The binder, a nanobody, covered a mostly helical patch near the N-terminus of a SnoaL-like domain-containing protein from Rhizobiaceae, together with a neighboring turn between two strands. This surface carried many acidic side chains, interspersed with a histidine, an arginine and a few hydrophobic residues.

Target sequence: MTDAQTIASHFIEALNDRDFDTLSRLVGEDVAFDSLTGERTLGAGALRSWVMNYFRHFDESFGDVVLMRDAAGERVAADTTARGTYRETMAGFPEASGQAYSIASVFVFEIEDGLIARLSHYRNSRLFERELAG

Starting nanobody: EVKLVESGGGLVQPGGSLRLSCAASGFTLRPLLMGWYRQTPGKQRDLVADILDNGYASYGDSVKGRFTISRDNTKNTVYLQMNSLKPEDTAVYYCAALVVGRGAEEYWGQGTQVTVSS

Backbone model:
């Protein structure tokens, strides 16, 4: 059985390296993604597109990663620090002017048959918006 | 026919080194992930290390800094360099591969014994 924690780790590494091809291959075809902006996507293609667009606006990397799992090893949480620069104004957010930010960011993964079947991304939205306000 | 064949196991003294190889043949798609697991009698298989086809590697906590995984995609071969071996590393080491096409399929080798003892 593929280790759920290493799959989650590889997914975060793919995000940091902008390796969208690998990222798409680590998720199931019908993956459900709940984004930090409150949007839900279904399917590997929709996830890839959302993430690519996100990184156009936020030049962001995830560090200080601590992985945690449930007793069965099927659900993995990644406690991270997201550090980045807000480069291009995203609809619904303050105007971008290159604001640097550092904020706690959590992913929760559910692994089925060696691939990510569900993924949620959490962040304190009020704090994030304050960091981005100019 | 799809096969994973491990080699390089054996008996070694504490502090010694071994290099394991796993040759993959018969795959029509390059495995996304290849890796090594180990098992002692009566216990579950534990991750030792794995590596994506882009070269990203991950390691179990007990082997970080002592073991190095590498991969040659042109030969579909994965290697495990094991340094500073300890008696606790004694186990059967299994090669594994994850292939992702329409769905995901796992493949396992038959294992190679590594014994670390004086």
């Amino acid at each position: 059985m593929t280790d759920a924690q290493t799959i989650a780790s590889h997914f975060i590494e793919a995000l940091n390296d902008r390796d969208f091809d690998t990222l798409s291959r680590l998720v199931g075809e019908d993956v459900a993604f709940d984004s930090l902006t409150g949007e839900r996507t279904l399917g590997a293609g929709a996830l890839r597109s959302w993430v690519m667009n996100y990184f156009r606006h936020f030049d962001e990397s995830f560090g200080d990663v601590v992985l945690m799992r449930d007793a069965a090893g099927e659900r993995v949480a990644a406690d991270t620090t997201a550090r980045g620069t807000y480069r291009e104004t995203m609809a619904g957010f303050p105007e971008a002017s290159g604001q640097a930010y550092s904020i706690a960011s959590v992913f929760v993964f559910e692994i089925e048959d060696g691939l990510i079947a569900r993924l949620s991304h959490y962040r304190n939205s009020r704090l994030f918006e304050r960091e981005l306000a100019g | 026919e799809v096969k994973l064949v491990e080699s390089g196991g054996g008996l070694v003294q504490p502090g010694g080194s071994l290099r394991l190889s796993c040759a993959a043949s018969g795959f029509t798609l390059r495995p996304l992930l290849m890796g090594w697991y180990r098992q002692t009698p009566g216990k579950q298989r534990d991750l030792v290390a794995d590596i994506l086809d882009n070269g990203y590697a991950s390691y179990g906590d007990s082997v970080k800094g002592r073991f190095t995984i590498s991969r040659d995609n042109t030969k579909n071969t994965v290697y495990l360099q094991m340094n500073s071996l300890k008696p606790e590393d004694t186990a059967v080491y299994y090669c594994a591969a994850l292939v992702v096409g329409r769905g995901a399929e796992e493949y396992w080798g038959q294992g190679t014994q590594v014994t670390v003892s004086s």

All structures and changes in binding described here were computed, not measured in the laboratory. Numbering is sequential along each chain and follows no antibody scheme.

At the start, the binder's CDR2 lay across the helices, from target Thr6 to Arg25, and CDR1 also touched Arg25. CDR3 reached target Leu115 and shared the target's N-terminus with framework residues Tyr37, Leu47 and Trp108. Each trial modified the current lead, meaning the best design up to that point.

Trial 1 made the substitution E106N in CDR3, and predicted affinity fell. Binder Glu106 had rested against target Met1 and hydrogen-bonded to the Met1 and Thr2 backbone and to Thr2 itself. The variant could not be placed reliably, but the shorter, neutral asparagine may have held the chain end less well in this pose.

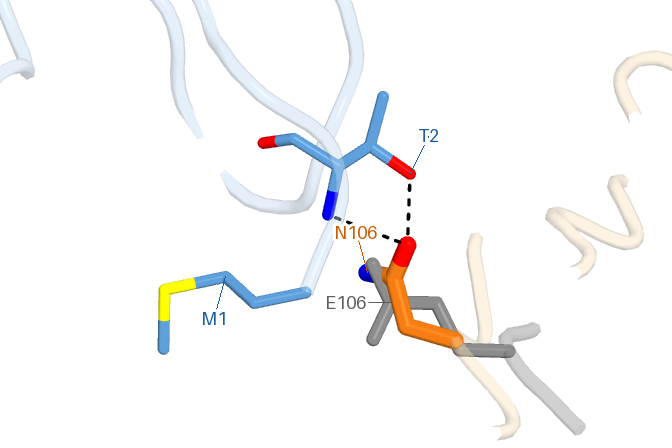
E106N is shown near target Met1 and Thr2, with the old side chain in gray, the new one in orange and target residues in blue. These views use one predicted model apiece and draw its polar contacts as dashes; the text counts only contacts that most of the models share.

Trial 2 combined D50Y+Y56W+L98N, and the modelled interaction got weaker. In CDR2, Asp50 had hydrogen-bonded to target Thr6 and His10, while Tyr56 had lain against target Glu13 and Asp17, bonding to the latter. Leu98 in CDR3 had only grazed the target. Larger rings may have disrupted the polar contacts, although no dependable pose emerged and no single substitution could be blamed.

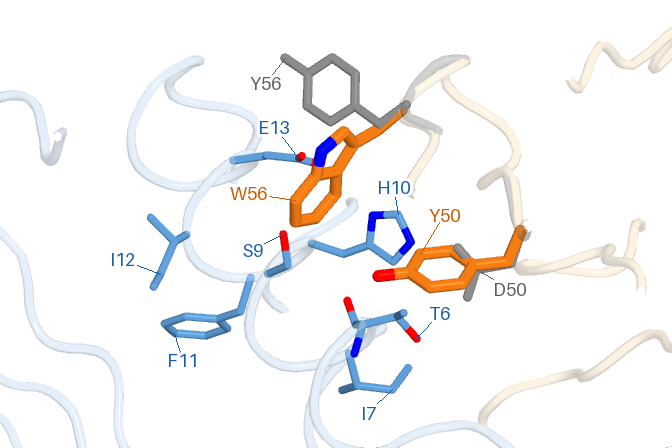
Y56W and D50Y are overlaid on the earlier pose, near target Thr6, His10 and Glu13.

Trial 3 tested L98Y alone, and computed binding went down. Binder Leu98 had made only glancing contact with target Thr2, Gly114 and Leu115. There was little to lose and the tyrosine's position was uncertain, so the contacts did not explain the decline.

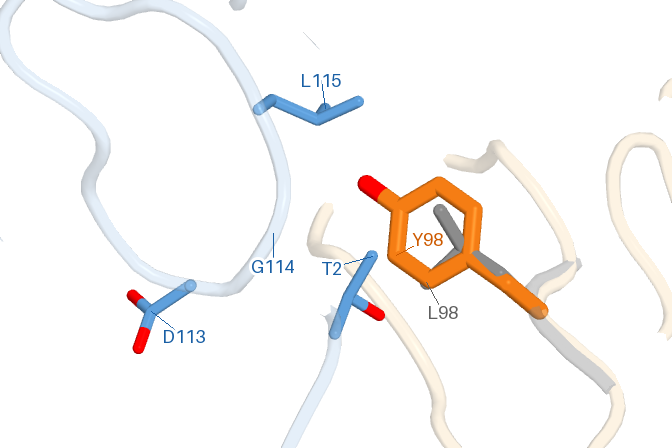
L98Y is laid onto the earlier pose beside target Thr2, Asp113, Gly114 and Leu115.

Trial 4 introduced S58R in CDR2, which was expected to hurt binding. The small Ser58 had sat against target Thr6. A long, charged arginine may have been hard to accommodate among its existing neighbors, though there was no trustworthy pose to confirm this. The starting design remained the current lead.

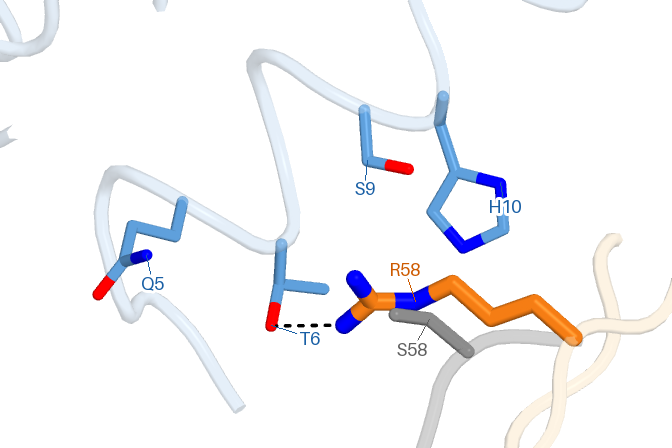
S58R appears with target Gln5, Thr6, Ser9 and His10.

Trial 5 combined Y56R+S58R+L98Y, and predicted affinity rose. Binder Arg56 formed a salt bridge with target Asp17, replacing the tyrosine's hydrogen bond and packing. Binder Arg58 lay along target Ser9, His10 and Glu13, hydrogen-bonding to Ser9 and His10. Binder Tyr98 met target Ile7 and bonded to the Gly114 backbone. Elsewhere, binder Leu33 gained contact with target His10 and binder Ala104 with target Asp113 and Gly114, while framework contacts with target Asp3 disappeared.

Two of these substitutions had been unfavorable alone. Either Y56R outweighed them, plausibly by complementing the acidic surface, or the three worked together in a shifted interface. Y56R was not tested alone, so the credit could not be divided. All three were carried forward.

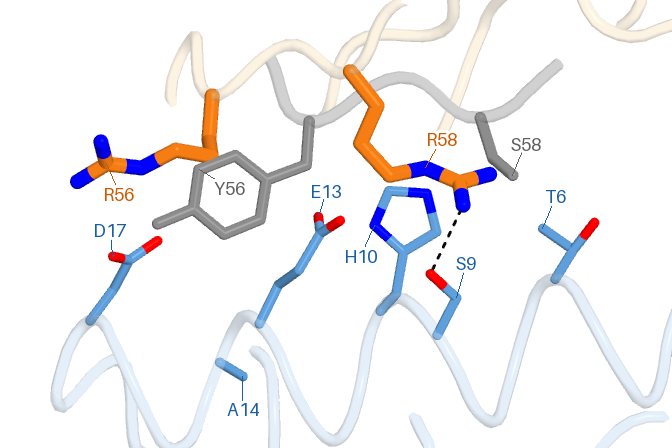
Y56R and S58R are shown with target Ser9, His10, Glu13 and Asp17.

Trial 6 applied D53A+R56K+R58P, and computed binding went down sharply. Binder Asp53 and Arg56 had formed salt bridges with target Arg25 and Asp17, respectively. Alanine removed one charge, lysine offered fewer hydrogen-bond donors, and proline could not reproduce the reach of Arg58. Any of these could have contributed, and the complex was too uncertain to say more.

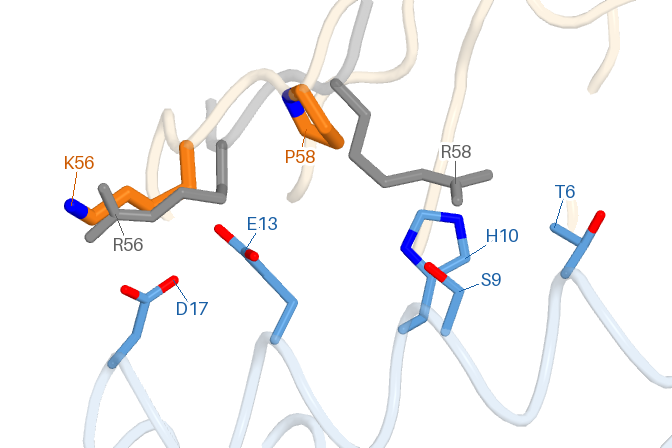
R58P and R56K appear beside target Ser9, His10, Glu13 and Asp17.

In trial 7, R58E made the nanobody less likely to bind, by the model. No reliable pose resulted. Glutamate would have given up the arginine's hydrogen-bond donors near target Ser9 and His10, and probably brought a negative charge close to target Glu13.

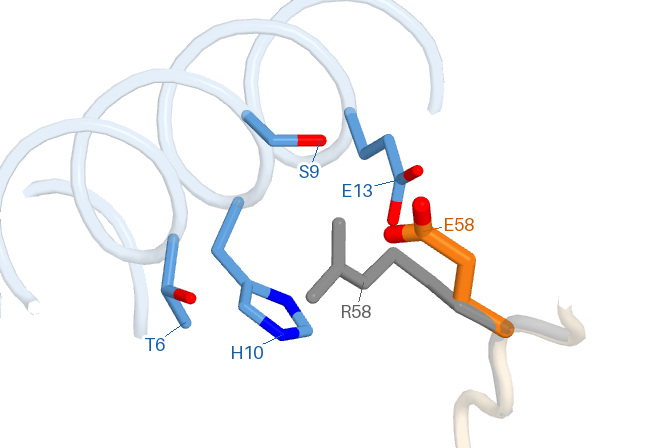
R58E is superimposed on the earlier pose with target Thr6, Ser9, His10 and Glu13.

Trial 8 made L52S in CDR2, and predicted affinity fell steeply. Binder Leu52 had nestled against target His10 and Thr22. The model found no convincing placement for the variant, which suggested that a small, polar serine could not replace this nonpolar bulk amid the surrounding hydrogen bonds.

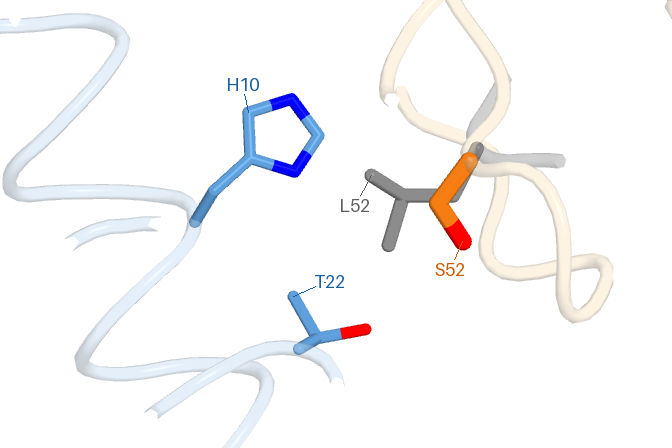
L52S is shown with target His10 and Thr22.

Trial 9 placed L32K in CDR1, and the modelled interaction got much weaker. Binder Leu32 had leaned on target Arg25, so lysine could have brought like charges together. With the variant's pose unresolved, the loss of leucine's hydrophobic shape was an equally reasonable explanation.

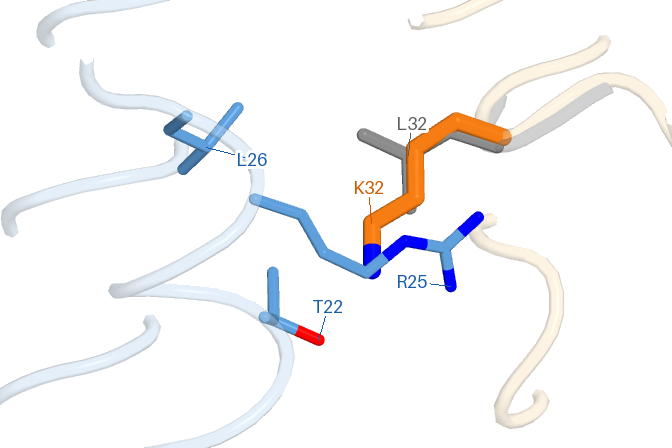
L32K is laid onto the earlier pose near target Thr22, Arg25 and Leu26.

Trial 10 combined L52H+N54K+R58A, which was expected to hurt binding greatly. In the current lead, Leu52 had touched target His10 and Thr22, Asn54 had hydrogen-bonded to target Asp19, and Arg58 had engaged target Ser9, His10 and Glu13. No clear pose survived. The result agreed with the earlier sensitivity of binder positions 52 and 58, but revealed little about N54K itself.

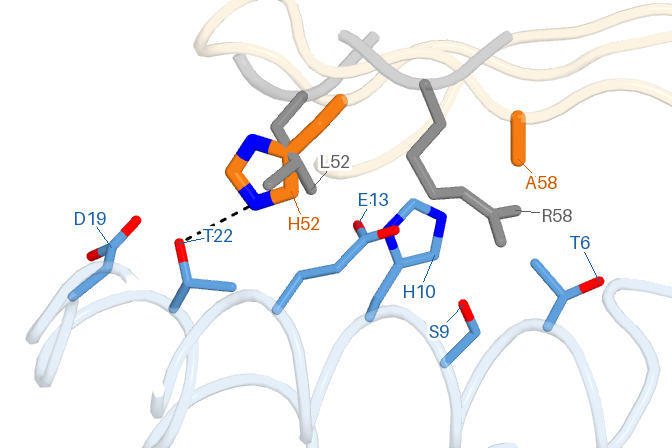
R58A and L52H appear with target Ser9, His10, Glu13, Asp19 and Thr22.

Trial 11 introduced L33M+R102N+G103Y, and computed binding went down. In CDR1, Met33 kept the leucine's contact with target His10 and added Thr6. In CDR3, where both original residues had only skimmed the target, Asn102 made no lasting contact and Tyr103 merely brushed target Leu115. Binder Arg58 lost its packing against target Glu13, but these small changes did not clearly account for the outcome.

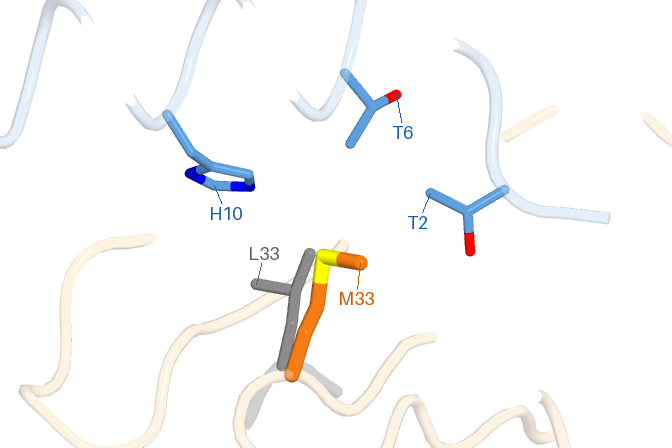
L33M is shown beside target Thr2, Thr6 and His10.

With L32T in trial 12, predicted affinity fell sharply. The current lead's contact between Leu32 and target Arg25 again gave way to an uncertain pose. Since threonine is neutral, charge repulsion could not explain both results at this position. More likely, leucine's size and hydrophobicity mattered, either at the interface or in shaping CDR1.

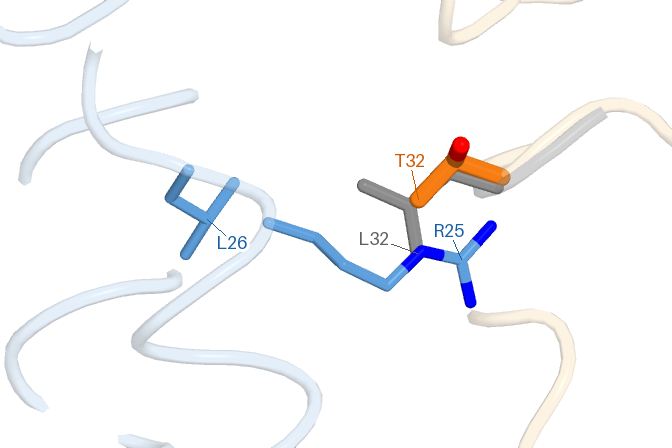
L32T is overlaid on the earlier pose with target Arg25 and Leu26.

Trial 13 made A104N in CDR3, and the modelled interaction got much stronger. Binder Ala104 had touched target Gly114 and Leu115 and shared a backbone hydrogen bond with Asp113, yet Asn104 had no steady partner on the target. The gains appeared in CDR2, where Arg56 reached target Thr22 and the Glu13 backbone, and Asn54 switched its hydrogen bond from target Asp19 to Thr22.

The local contacts did not explain so large a gain. Asparagine may have reshaped CDR3 and let the nanobody settle differently. Binder Leu32 also left target Arg25, hinting that its importance lay partly in supporting its own loop. This variant became the current lead.

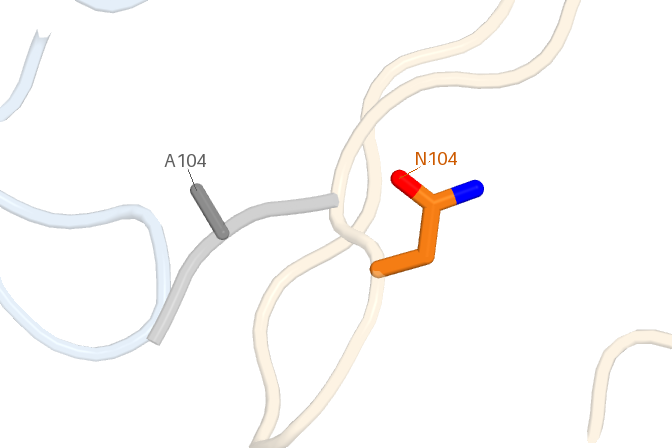
A104N is shown with the old binder laid onto the new pose and no target residue close enough to be drawn.

Trial 14 tested R58K, and predicted affinity fell. Binder Lys58 preserved the salt bridge with target Glu13 and the hydrogen bond to Ser9, but lost the hydrogen bond to His10. Positive charge alone therefore seemed insufficient, perhaps because arginine's broad guanidinium group can serve more partners at once.

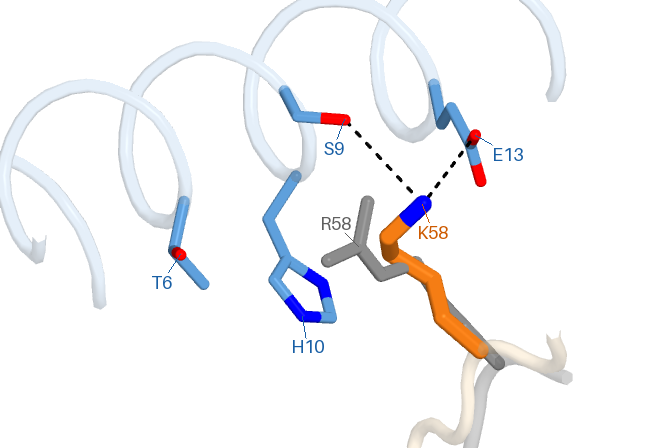
R58K appears with target Thr6, Ser9, His10 and Glu13.

In trial 15, Y98R lowered computed binding. Binder Tyr98 had lain against target Asp3, Ile7 and Gly114. Arginine retained Asp3 and Ile7 and even formed a salt bridge with Asp3, but no longer covered Gly114. Binder Arg30 also came close to the like charge of target Arg25. These costs apparently outweighed both the salt bridge and new backbone hydrogen bonds from binder Gly103 to the target's turn.

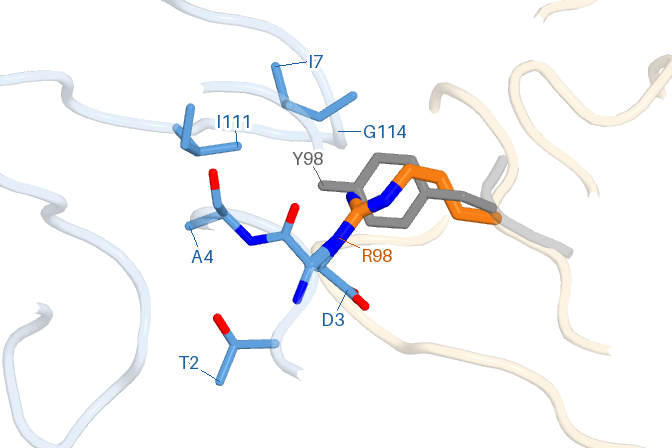
Y98R is shown among target Asp3, Ile7, Ile111 and Gly114.

Trial 16 made E106N in the current lead, and predicted affinity rose. By this stage binder Glu106 had lost its original hold on the target's N-terminus and only grazed Asp3. Asn106 settled against target Thr2, although binder Arg58 lost some packing on target Glu13. In trial 1 the same substitution had removed a hydrogen-bonding side chain, whereas here it probably removed an idle negative charge near an acidic residue. It was kept.

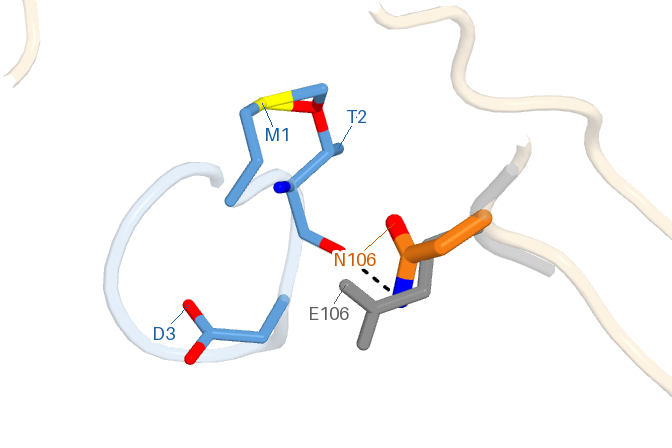
E106N appears beside target Met1, Thr2 and Asp3.

Trial 17 introduced E105Q in CDR3, and computed binding went up. Binder Glu105 had hydrogen-bonded to the backbone of target Gly114, whereas Gln105 rested against both Asp113 and Gly114. Glutamine has nearly the same shape without the charge, which plausibly made it easier to approach the aspartate. The substitution joined the current lead.

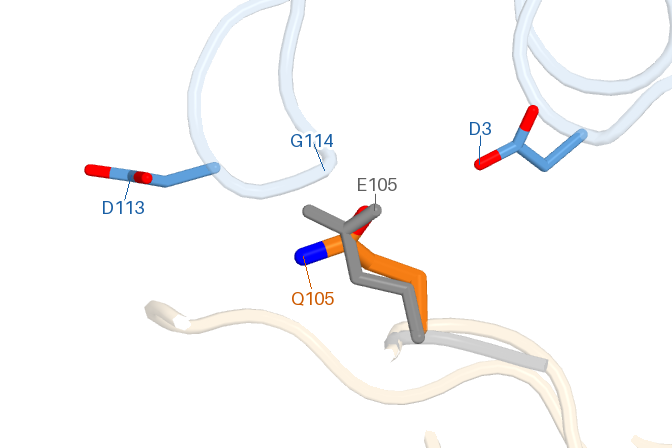
E105Q is shown with target Asp3, Asp113 and Gly114.

Trial 18 tested Y98M, and the modelled interaction got weaker. Binder Met98 still touched target Asp3 and Ile7, but lost the tyrosine's packing and backbone hydrogen bond at Gly114. Binder Gln105 also lost contact with that glycine. As with arginine, a flexible side chain seemed unable to span this site as the phenol ring did, and Tyr98 was retained.

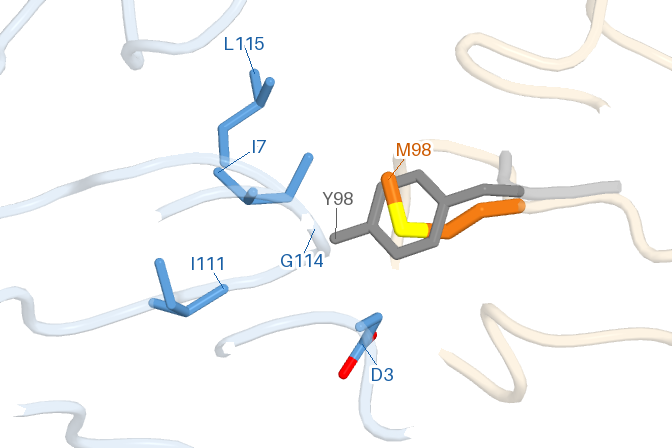
Y98M appears with target Asp3, Ile7, Ile111, Gly114 and Leu115.

The best design overall came from trial 17. It carried Y56R+S58R+L98Y+A104N+E105Q+E106N, had a confidently modelled interface, and was predicted to bind far better than the starting nanobody.

Final sequence: EVKLVESGGGLVQPGGSLRLSCAASGFTLRPLLMGWYRQTPGKQRDLVADILDNGRARYGDSVKGRFTISRDNTKNTVYLQMNSLKPEDTAVYYCAAYVVGRGNQNYWGQGTQVTVSS

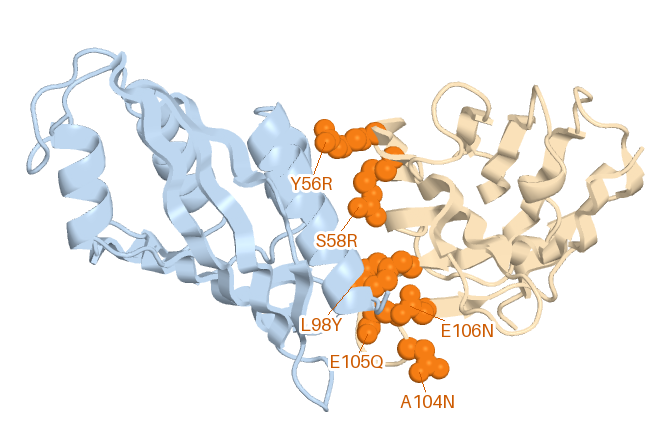
The whole final complex is shown with the target in pale blue, the binder in pale orange and the side chains that differ from the start as orange spheres.

Against this target, the predictions favored a CDR2 that matched the charges on the helices. Binder Arg56 paired with target Asp17 and Asp19, binder Arg58 engaged target Ser9, His10 and Glu13, and binder Asp53 paired with target Arg25. Binder Leu33, Asp50 and Leu52 surrounded target His10 with nonpolar packing and a hydrogen bond. In CDR3, the favored residues were a tyrosine at 98 spanning target Ile7 and Gly114, an asparagine at 104 that probably acted indirectly, and neutral amides at 105 and 106 beside target Asp113 and Asp3.

The predictions disfavored the polar replacements tried for binder Leu32 and Leu52, and the exchange of an established Arg58 or Tyr98, even for residues that kept the charge or added a salt bridge. These preferences depended on context, since Arg58, Tyr98 and Asn106 each lowered predicted affinity when placed alone in the starting design and were favored only alongside other substitutions.